Interviewer: Our target is an ester cyclase from Flavobacterium, and the binder is a 78-residue minibinder. Here are the two starting sequences.
Target: MKINKEEMVKGLTTSEIESIKTFYTIWGTKQPELLDEICTPDWKDVPLLPNQAAGPKGLQDIIKGFTTDFPDIEINILEIFGTHERAAVRAEIVFTHNKELIGIPATDKKVSVAIHEFHYLKDGKITHTWHLEDWFGLLMQSGGFKPNN
Starting binder: GKSSRIYALEMAFKFQLANIEIAMPLVRELQKLVREADDDDGNKGEILSSLDEMLEELEKQRRGKQRFLKQIEEALKN

Predicted complex (target, then binder):
């Protein structure tokens, strides 16, 4: 199979890397509309949150909500690699945790949440994303869980 | 109140555990594809090392979340 002449970086083409970088950068730049350019129209976010619409529109709404609630949010990519139009990403979400989030009271600190995500791509565009955010790590930064408090 | 937050934590941890169970086969599939791929750019060993570390981290997270979920469930019995 002939691959584009784009430079391969850790098993992926330059266009694949650029699409993946944009997928994360838009959180800090607040440009959710760019998802329409880097994802296929039938892109699948796995899993969907309750009340999340399918496709790029659903994540665009989530980004708008999160960036409103946590305006200093950024996602820092630590590693991108893969092969055969499949990518793995290790990254971190950084923001000031000044509101309750998923049952975790505000810490009023700048926090970092580890994420691991996996993308399928086709022709340089993302078709699927499986996402894992380590919200347990956020709980630990808040001082842990106290069941009867 | 406090009960509402405890239930939110329970749901979040159940959600994360389910996501880890979905992700682990994806990591193993990528390991297989990388092992079978040509090493034209010399990154194969580094990628496999990164995948091994990801799998170990996911397994640690699974165990930690399972233990913590049991604590949450015991708190909800009261």
């Amino acid at each position: 199979m002939k691959i584009n002449k784009e430079e391969m970086v850790k098993g992926l083409t330059t266009s694949e890397i650029e699409s993946i970088k944009t997928f994360y950068t838009i959180w800090g730049t607040k440009q959710p509309e760019l998802l329409d350019e880097i994802c296929t129209p039938d892109w699948k976010d796995v899993p969907l949150l309750p009340n999340q619409a399918a496709g790029p529109k659903g994540l665009q709404d989530i980004i708008k909500g999160f960036t409103t609630d946590f305006p200093d949010i950024e996602i820092n990519i630590l590693e991108i690699f893969g092969t055969h139009e499949r990518a793995a990403v290790r990254a971190e979400i950084v923001f000031t945790h000044n509101k309750e989030l998923i049952g975790i009271p505000a810490t009023d600190k700048k926090v970092s949440v580890a994420i691991h995500e996996f993308h399928y791509l086709k022709d340089g565009k993302i078709t699927h994303t499986w996402h894992l955010e380590d919200w347990f790590g956020l709980l630990m930064q808040s001082g842990g869980f106290k069941p009867n408090n | 109140g406090k009960s509402s937050r405890i239930y939110a934590l329970e749901m979040a941890f159940k959600f994360q555990l389910a996501n880890i169970e979905i992700a682990m086969p994806l990591v193993r599939e990528l390991q297989k594809l990388v092992r079978e791929a040509d090493d034209d750019d010399g990154n194969k060993g580094e990628i496999l090392s990164s995948l091994d570390e990801m799998l170990e981290e996911l397994e640690k997270q699974r165990r930690g979340k399972q233990r913590f979920l049991k604590q949450i469930e015991e708190a909800l019995k009261n």
How does the starting design sit?

Designer: It lays two helices, joined by a loop, across the target's strands and the loops and helix beside them. In the middle, binder residues A23, L26, V27, L51 and M54 cover a greasy patch that includes target residues F81, F118, Y120 and W130. Towards one end, binder F13 and F68 meet target F136 and L139. Charged pairs sit around these patches: binder E29 with target R86, E46 with K10, and K65 with D134. Keep in mind that the structures and every change in binding come from computation; nothing here is measured.

Interviewer: The first step makes two replacements in helix 1, F13W and Q16H. Tell me if together they compromise binding.

Designer: Yes, the predicted binding is compromised. Q16 starts with a side-chain H-bond to the backbone of target W135, and H16 keeps only packing there. W13 still covers F136 and L139 and adds W135, so its contacts look no poorer. The lost H-bond may matter, but the pair can't be separated. The starting design stays the running best.

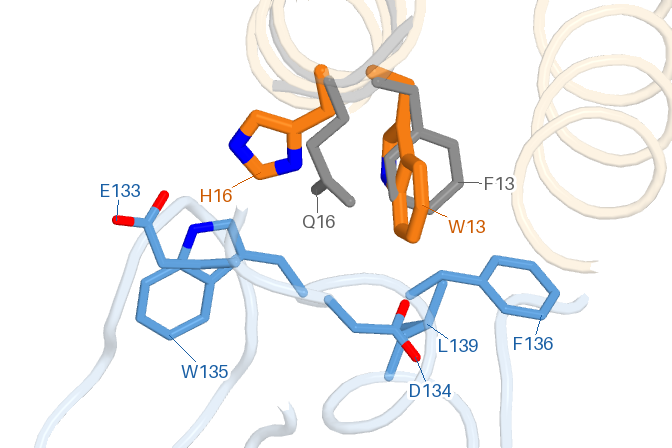
Close-up of binder replacements Q16H and F13W near target residues E133, D134, W135, F136 and L139, with the old side chains gray, the new ones orange and the target blue. Here and below, any dashes link polar atoms that lie close in one sampled model; the discussion ignores those that don't recur across predictions.

Interviewer: Next is A23S, in the middle of helix 1. Does it improve binding, or is it a liability?

Designer: It's a large liability in the predictions, so the running best stands. A23 packs against target F118 and L132, both greasy. Serine is nearly as small but polar, which probably suits that spot poorly. The model gives no trustworthy placement for S23, so its contacts can't confirm this.

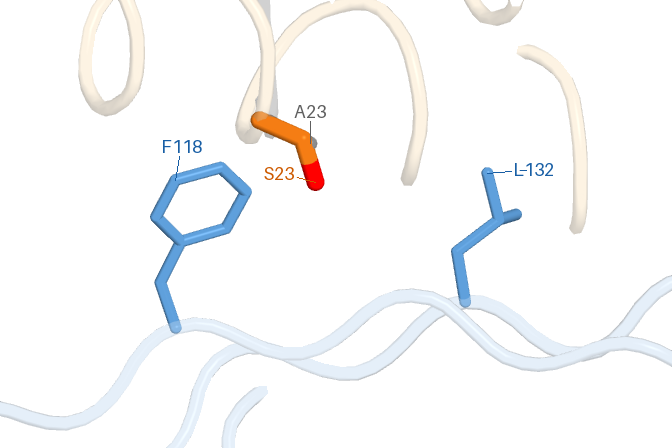
Close-up of binder replacement A23S near target residues F118 and L132.

Interviewer: Now F68M, in helix 2. May I ask whether this variant binds the target less or more avidly than the running best?

Designer: Far less avidly, by prediction, and it is dropped. F68 reaches four target residues: F136, L139, M140 and F145. Methionine is greasy too but has no aromatic ring, and that may be what's missed. The pose for M68 is too uncertain to show which contacts go.

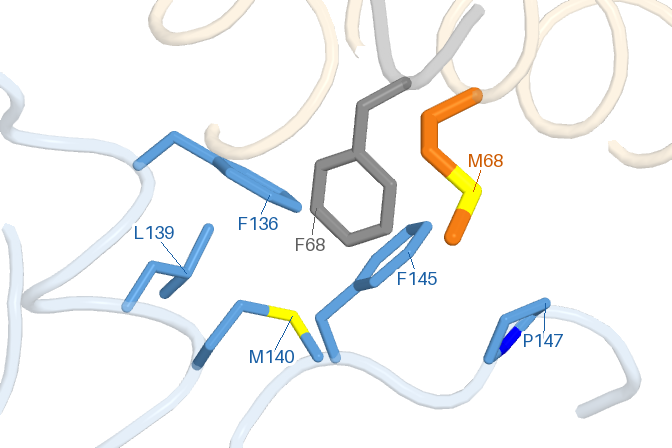
Close-up of binder replacement F68M near target residues F136, L139, M140, F145 and P147.

Interviewer: The following step pairs F68L with A37G, which is in the loop between the helices. What's the binding outcome?

Designer: A large predicted reduction, so neither is kept. F68 again gives up its ring, while A37 only grazes target T83 and H84 to begin with. Loss of the aromatic is a plausible reason, but glycine could also loosen the loop. Neither new residue is placed reliably, so the blame can't be divided.

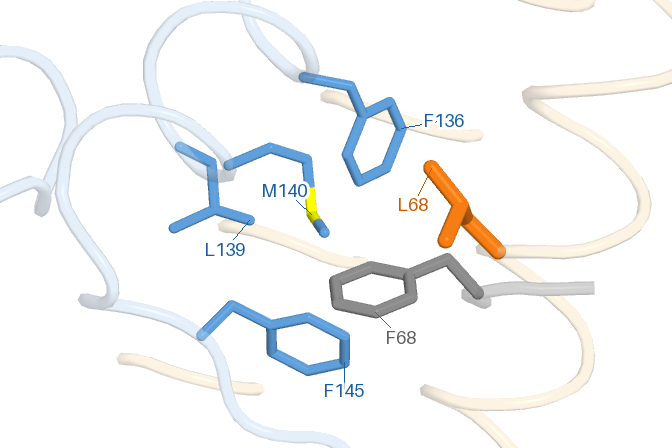
Close-up of binder replacement F68L near target residues F136, L139, M140 and F145.

Interviewer: How does D39L, also in the loop, look for binding?

Designer: Unremarkable, with predicted binding about the same, and the running best is kept. D39 has no steady partner on the target, whereas L39 packs on G11. Meanwhile, the salt bridge from binder E46 to target K10 disappears. The gain and the loss may roughly cancel.

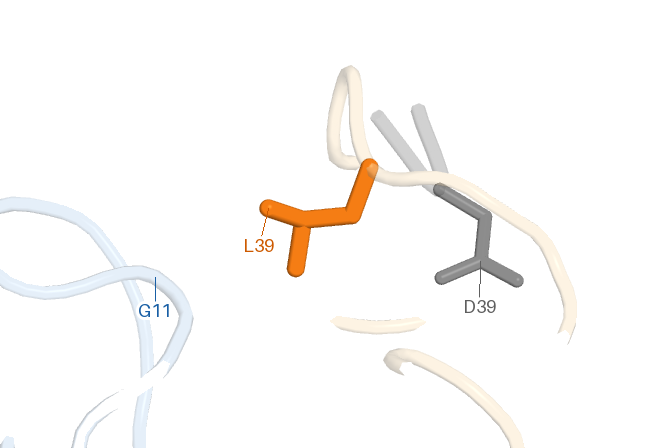
Close-up of binder replacement D39L near target residue G11.

Interviewer: Two helix 1 replacements come next, I22R and V34T. Tell me if they compromise binding.

Designer: They don't; the predicted binding is stronger, and both are carried forward in a new running best. The contacts hardly explain it. Residue 22 packs on target W130 before and after, and residue 34 merely brushes T83 either way. Arginine is long enough to cover a tryptophan while keeping its charge near water, which may help, but V34T could contribute too.

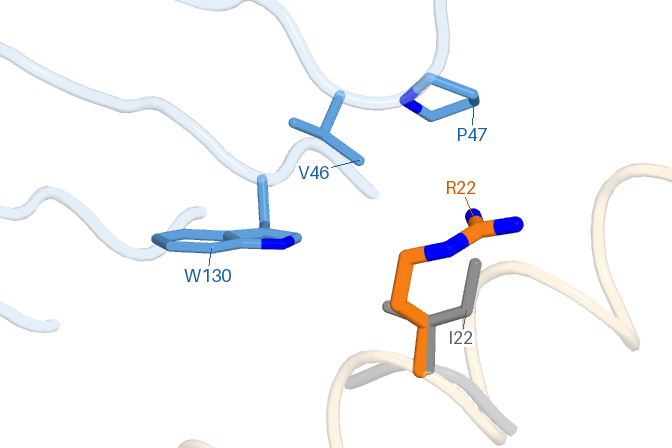
Close-up of binder replacement I22R near target residues V46, P47 and W130.

Interviewer: From that design, I47V trims a side chain in helix 2. Does it improve binding, or is it a liability?

Designer: It's a liability, with predicted binding plainly worse, so I47 stays. I47 packs on target F81, while V47 touches K10 instead. Valine is one carbon shorter, and probably fills the space by F81 less well.

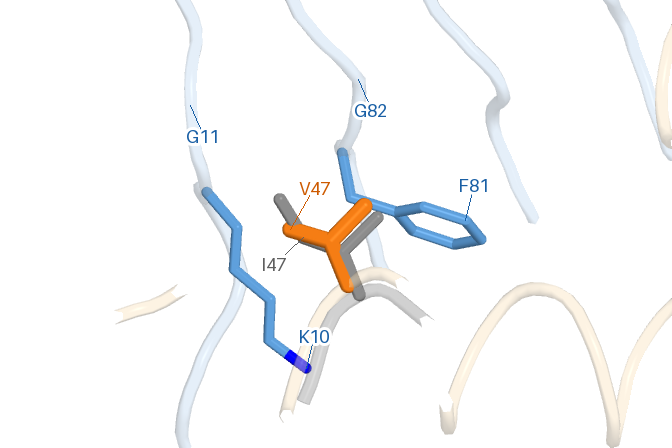
Close-up of binder replacement I47V near target residues K10, G11, F81 and G82.

Interviewer: Then I6Y and E29K, both in helix 1, are made together. May I ask whether this variant binds less or more avidly than the running best?

Designer: Less avidly, the model says, and both are dropped. Y6 actually gains: it keeps F145, adds P147, and forms H-bonds to the backbone of target K146 and P147. E29, however, has a salt bridge with target R86 and an H-bond to Y120, and K29 has neither. Placing a positive charge near R86 is the likelier problem, though the two weren't tried apart.

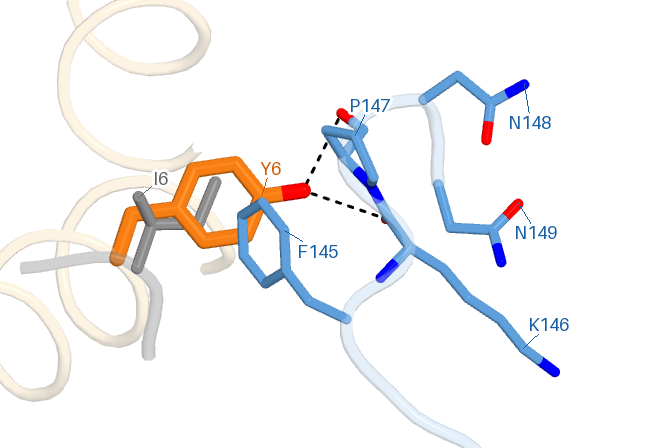
Close-up of binder replacement I6Y near target residues F145, K146, P147, N148 and N149.

Interviewer: Position 16 comes round again, this time with Q16L alone. What's the binding outcome?

Designer: A predicted reduction, so Q16 stays. Its side-chain H-bond to the backbone of target W135 is gone, and L16 only skims L132, E133 and F136. Leucine can't form that H-bond, which probably accounts for much of the drop. Binder R5 and I6 also lose contacts nearby.

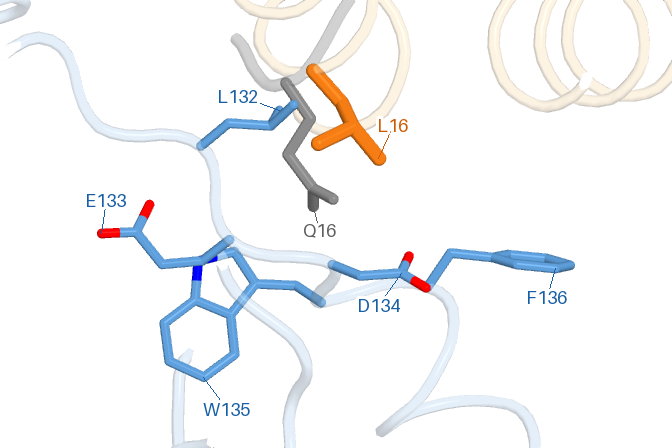
Close-up of binder replacement Q16L near target residues L132, E133, D134, W135 and F136.

Interviewer: How does the neighbouring helix 1 pair, N19W with I20L, look for binding?

Designer: Poor; predicted binding deteriorates by a large margin, and the running best is unchanged. N19 packs on target P47, and I20 on L132. Tryptophan is far bulkier than asparagine and may not fit, but neither new side chain has a dependable position, so that remains a guess.

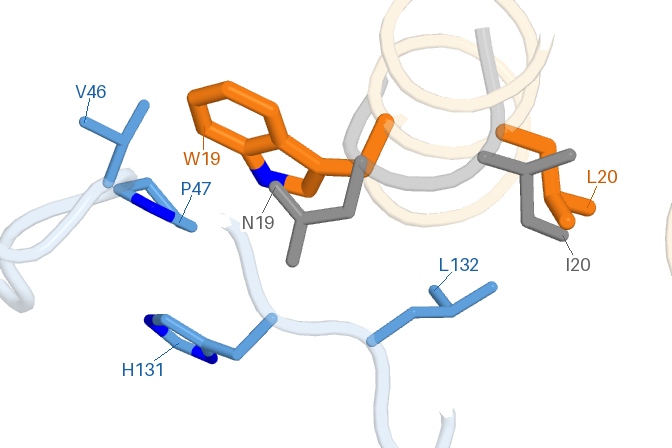
Close-up of binder replacements N19W and I20L near target residues V46, P47, H131 and L132.

Interviewer: F68M returns, now together with F13L. Tell me if the pair compromises binding.

Designer: No, predicted binding is about intact, though with no gain to carry forward. M68 packs on target F136 and F145, and L13 keeps F136 but loses L139. Binder L9 picks up both F136 and L139, which may compensate. F68M alone did far worse, but that was in the starting design, so the partner or the changed background could be responsible.

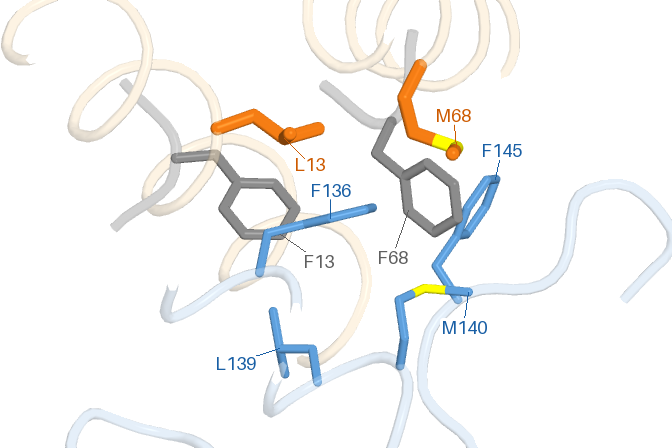
Close-up of binder replacements F68M and F13L near target residues F136, L139, M140 and F145.

Interviewer: Near the end of helix 1, L33E puts an acid beside a basic target residue. Does it improve binding, or is it a liability?

Designer: It's a liability: predicted binding is worse, and L33 is retained. That's surprising, because E33 still packs on target R86 and gains a salt bridge with it. Binder E29 already pairs with R86, so a second acid may add little. The contacts don't really explain the loss.

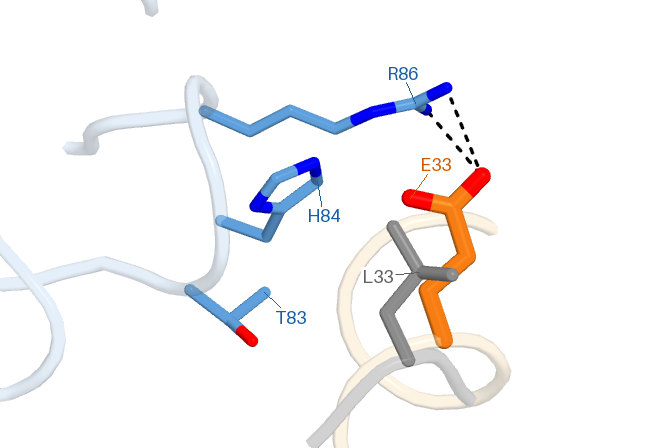
Close-up of binder replacement L33E near target residues T83, H84 and R86.

Interviewer: Next, R22Y in helix 1 is combined with F68V in helix 2. May I ask whether the result binds less or more avidly than the running best?

Designer: Less avidly, as predicted, so R22 and F68 remain. Y22 only grazes target W130, where R22 packs on it. V68 still reaches F136 and L139, but it is smaller and has no ring. Binder K65 also loses its salt bridge with target D134. Either replacement could be at fault.

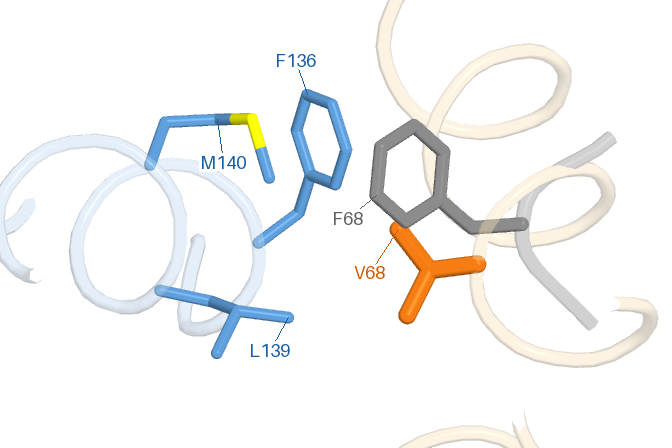
Close-up of binder replacement F68V near target residues F136, L139 and M140.

Interviewer: I47V is back, joined by Q61E, also in helix 2. What's the binding outcome?

Designer: A reduction again in the predictions, and neither is kept. As before, V47 swaps target F81 for K10. E61 brings a negative charge close to target D134, which should repel it. Binder E57 gains a salt bridge with R90 and an H-bond to H116, yet that isn't enough. I47V scored worse alone too, so it probably contributes.

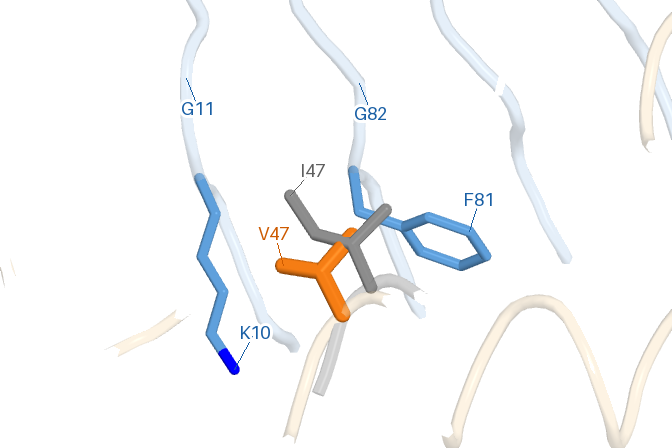
Close-up of binder replacement I47V, from the step with Q61E, near target residues K10, G11, F81 and G82.

Interviewer: How does E46D, at the start of helix 2, look for binding?

Designer: Unremarkable, with predicted binding about unchanged, so E46 stays. E46 has a salt bridge with target K10, and D46 has no steady contact. Aspartate carries the same charge on a shorter side chain, which probably falls short. Losing that bridge seems to cost little, as it did with D39L.

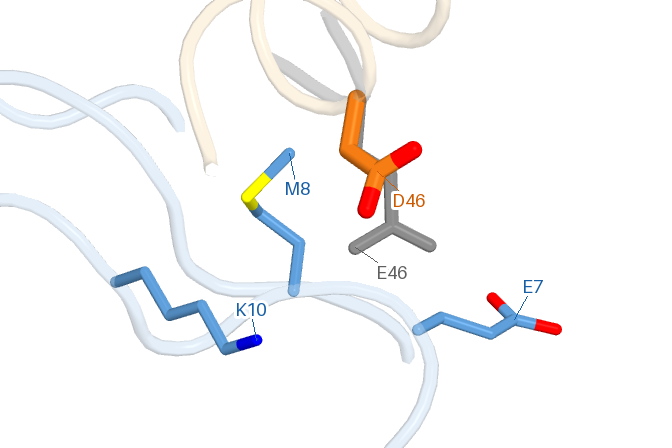
Close-up of binder replacement E46D near target residues E7, M8 and K10.

Interviewer: Back in the loop, A37S is made alone. Tell me if it compromises binding.

Designer: It doesn't; it strengthens the predicted binding, and S37 goes into a new running best. A37 only brushes target T83 and H84, while S37 forms an H-bond to T83. Serine's hydroxyl offers something alanine lacks, and that is the likely reason.

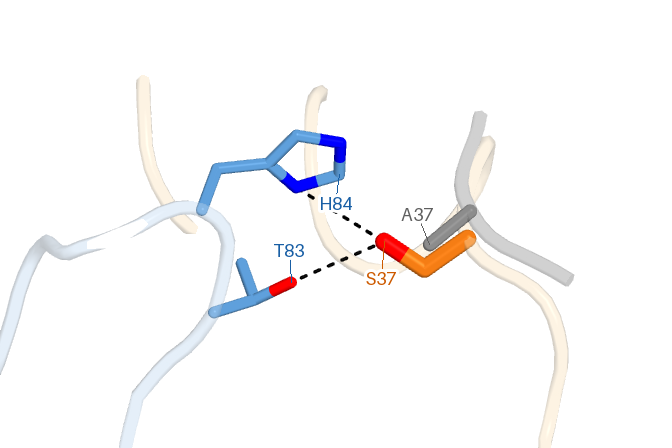
Close-up of binder replacement A37S near target residues T83 and H84.

Interviewer: And L51F, in helix 2 over the greasy patch? Does it improve binding, or is it a liability?

Designer: It's a large liability in the predictions, and L51 stays. F51 keeps target F81 and even adds A88. But binder E29 loses its salt bridge with R86, and A23 shifts from F118 to L132. The bigger ring may push its surroundings out of place.

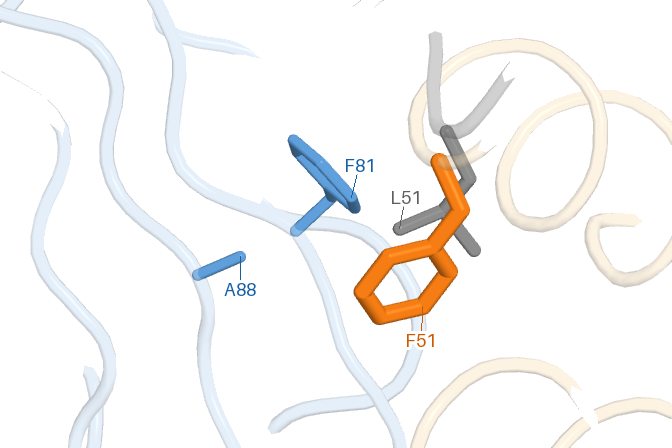
Close-up of binder replacement L51F near target residues F81 and A88.

Interviewer: So which design finishes best?

Designer: The one carrying I22R, V34T and A37S. It is predicted to bind far better than the starting design, with a confidently modelled interface, though whether it truly binds is unknown.
Final binder: GKSSRIYALEMAFKFQLANIERAMPLVRELQKLTRESDDDDGNKGEILSSLDEMLEELEKQRRGKQRFLKQIEEALKN

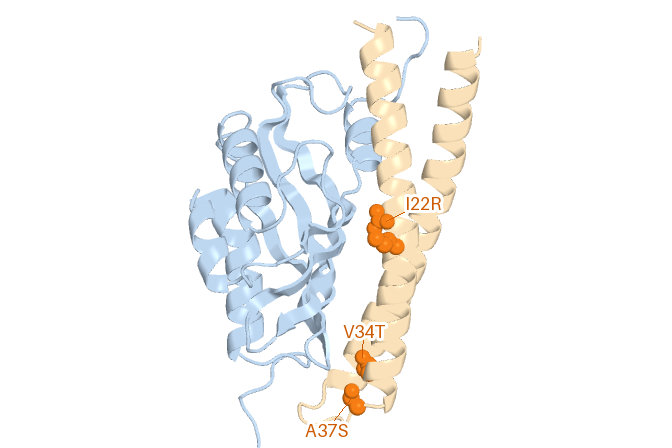
The whole final complex, with the target pale blue, the binder pale orange and the side chains that differ from the start shown as orange spheres.

Interviewer: What does this target want from a binder, then?

Designer: The predictions favor a snug, greasy centre. Against target F81, F118 and L132, that means a small nonpolar residue at 23, leucine at 51 and isoleucine at 47; polar, larger and shorter replacements respectively all lose ground. At 68, near F136, L139 and F145, phenylalanine has the best record. Only methionine paired with F13L held level, so that rule is not absolute.

Around the centre, polar groups need a definite partner. Glutamine at 16 suits the backbone of W135, and serine at 37 suits T83. An acid at 29 matches R86, though E29K was only tried alongside I6Y. Arginine at 22 looks good over W130, with the caveat that it arrived with V34T and left alongside F68V.

What to avoid is adding charge for its own sake. A second acid by R86 didn't help, negative charge near D134 is doubtful, and the salt bridge to K10 appears dispensable.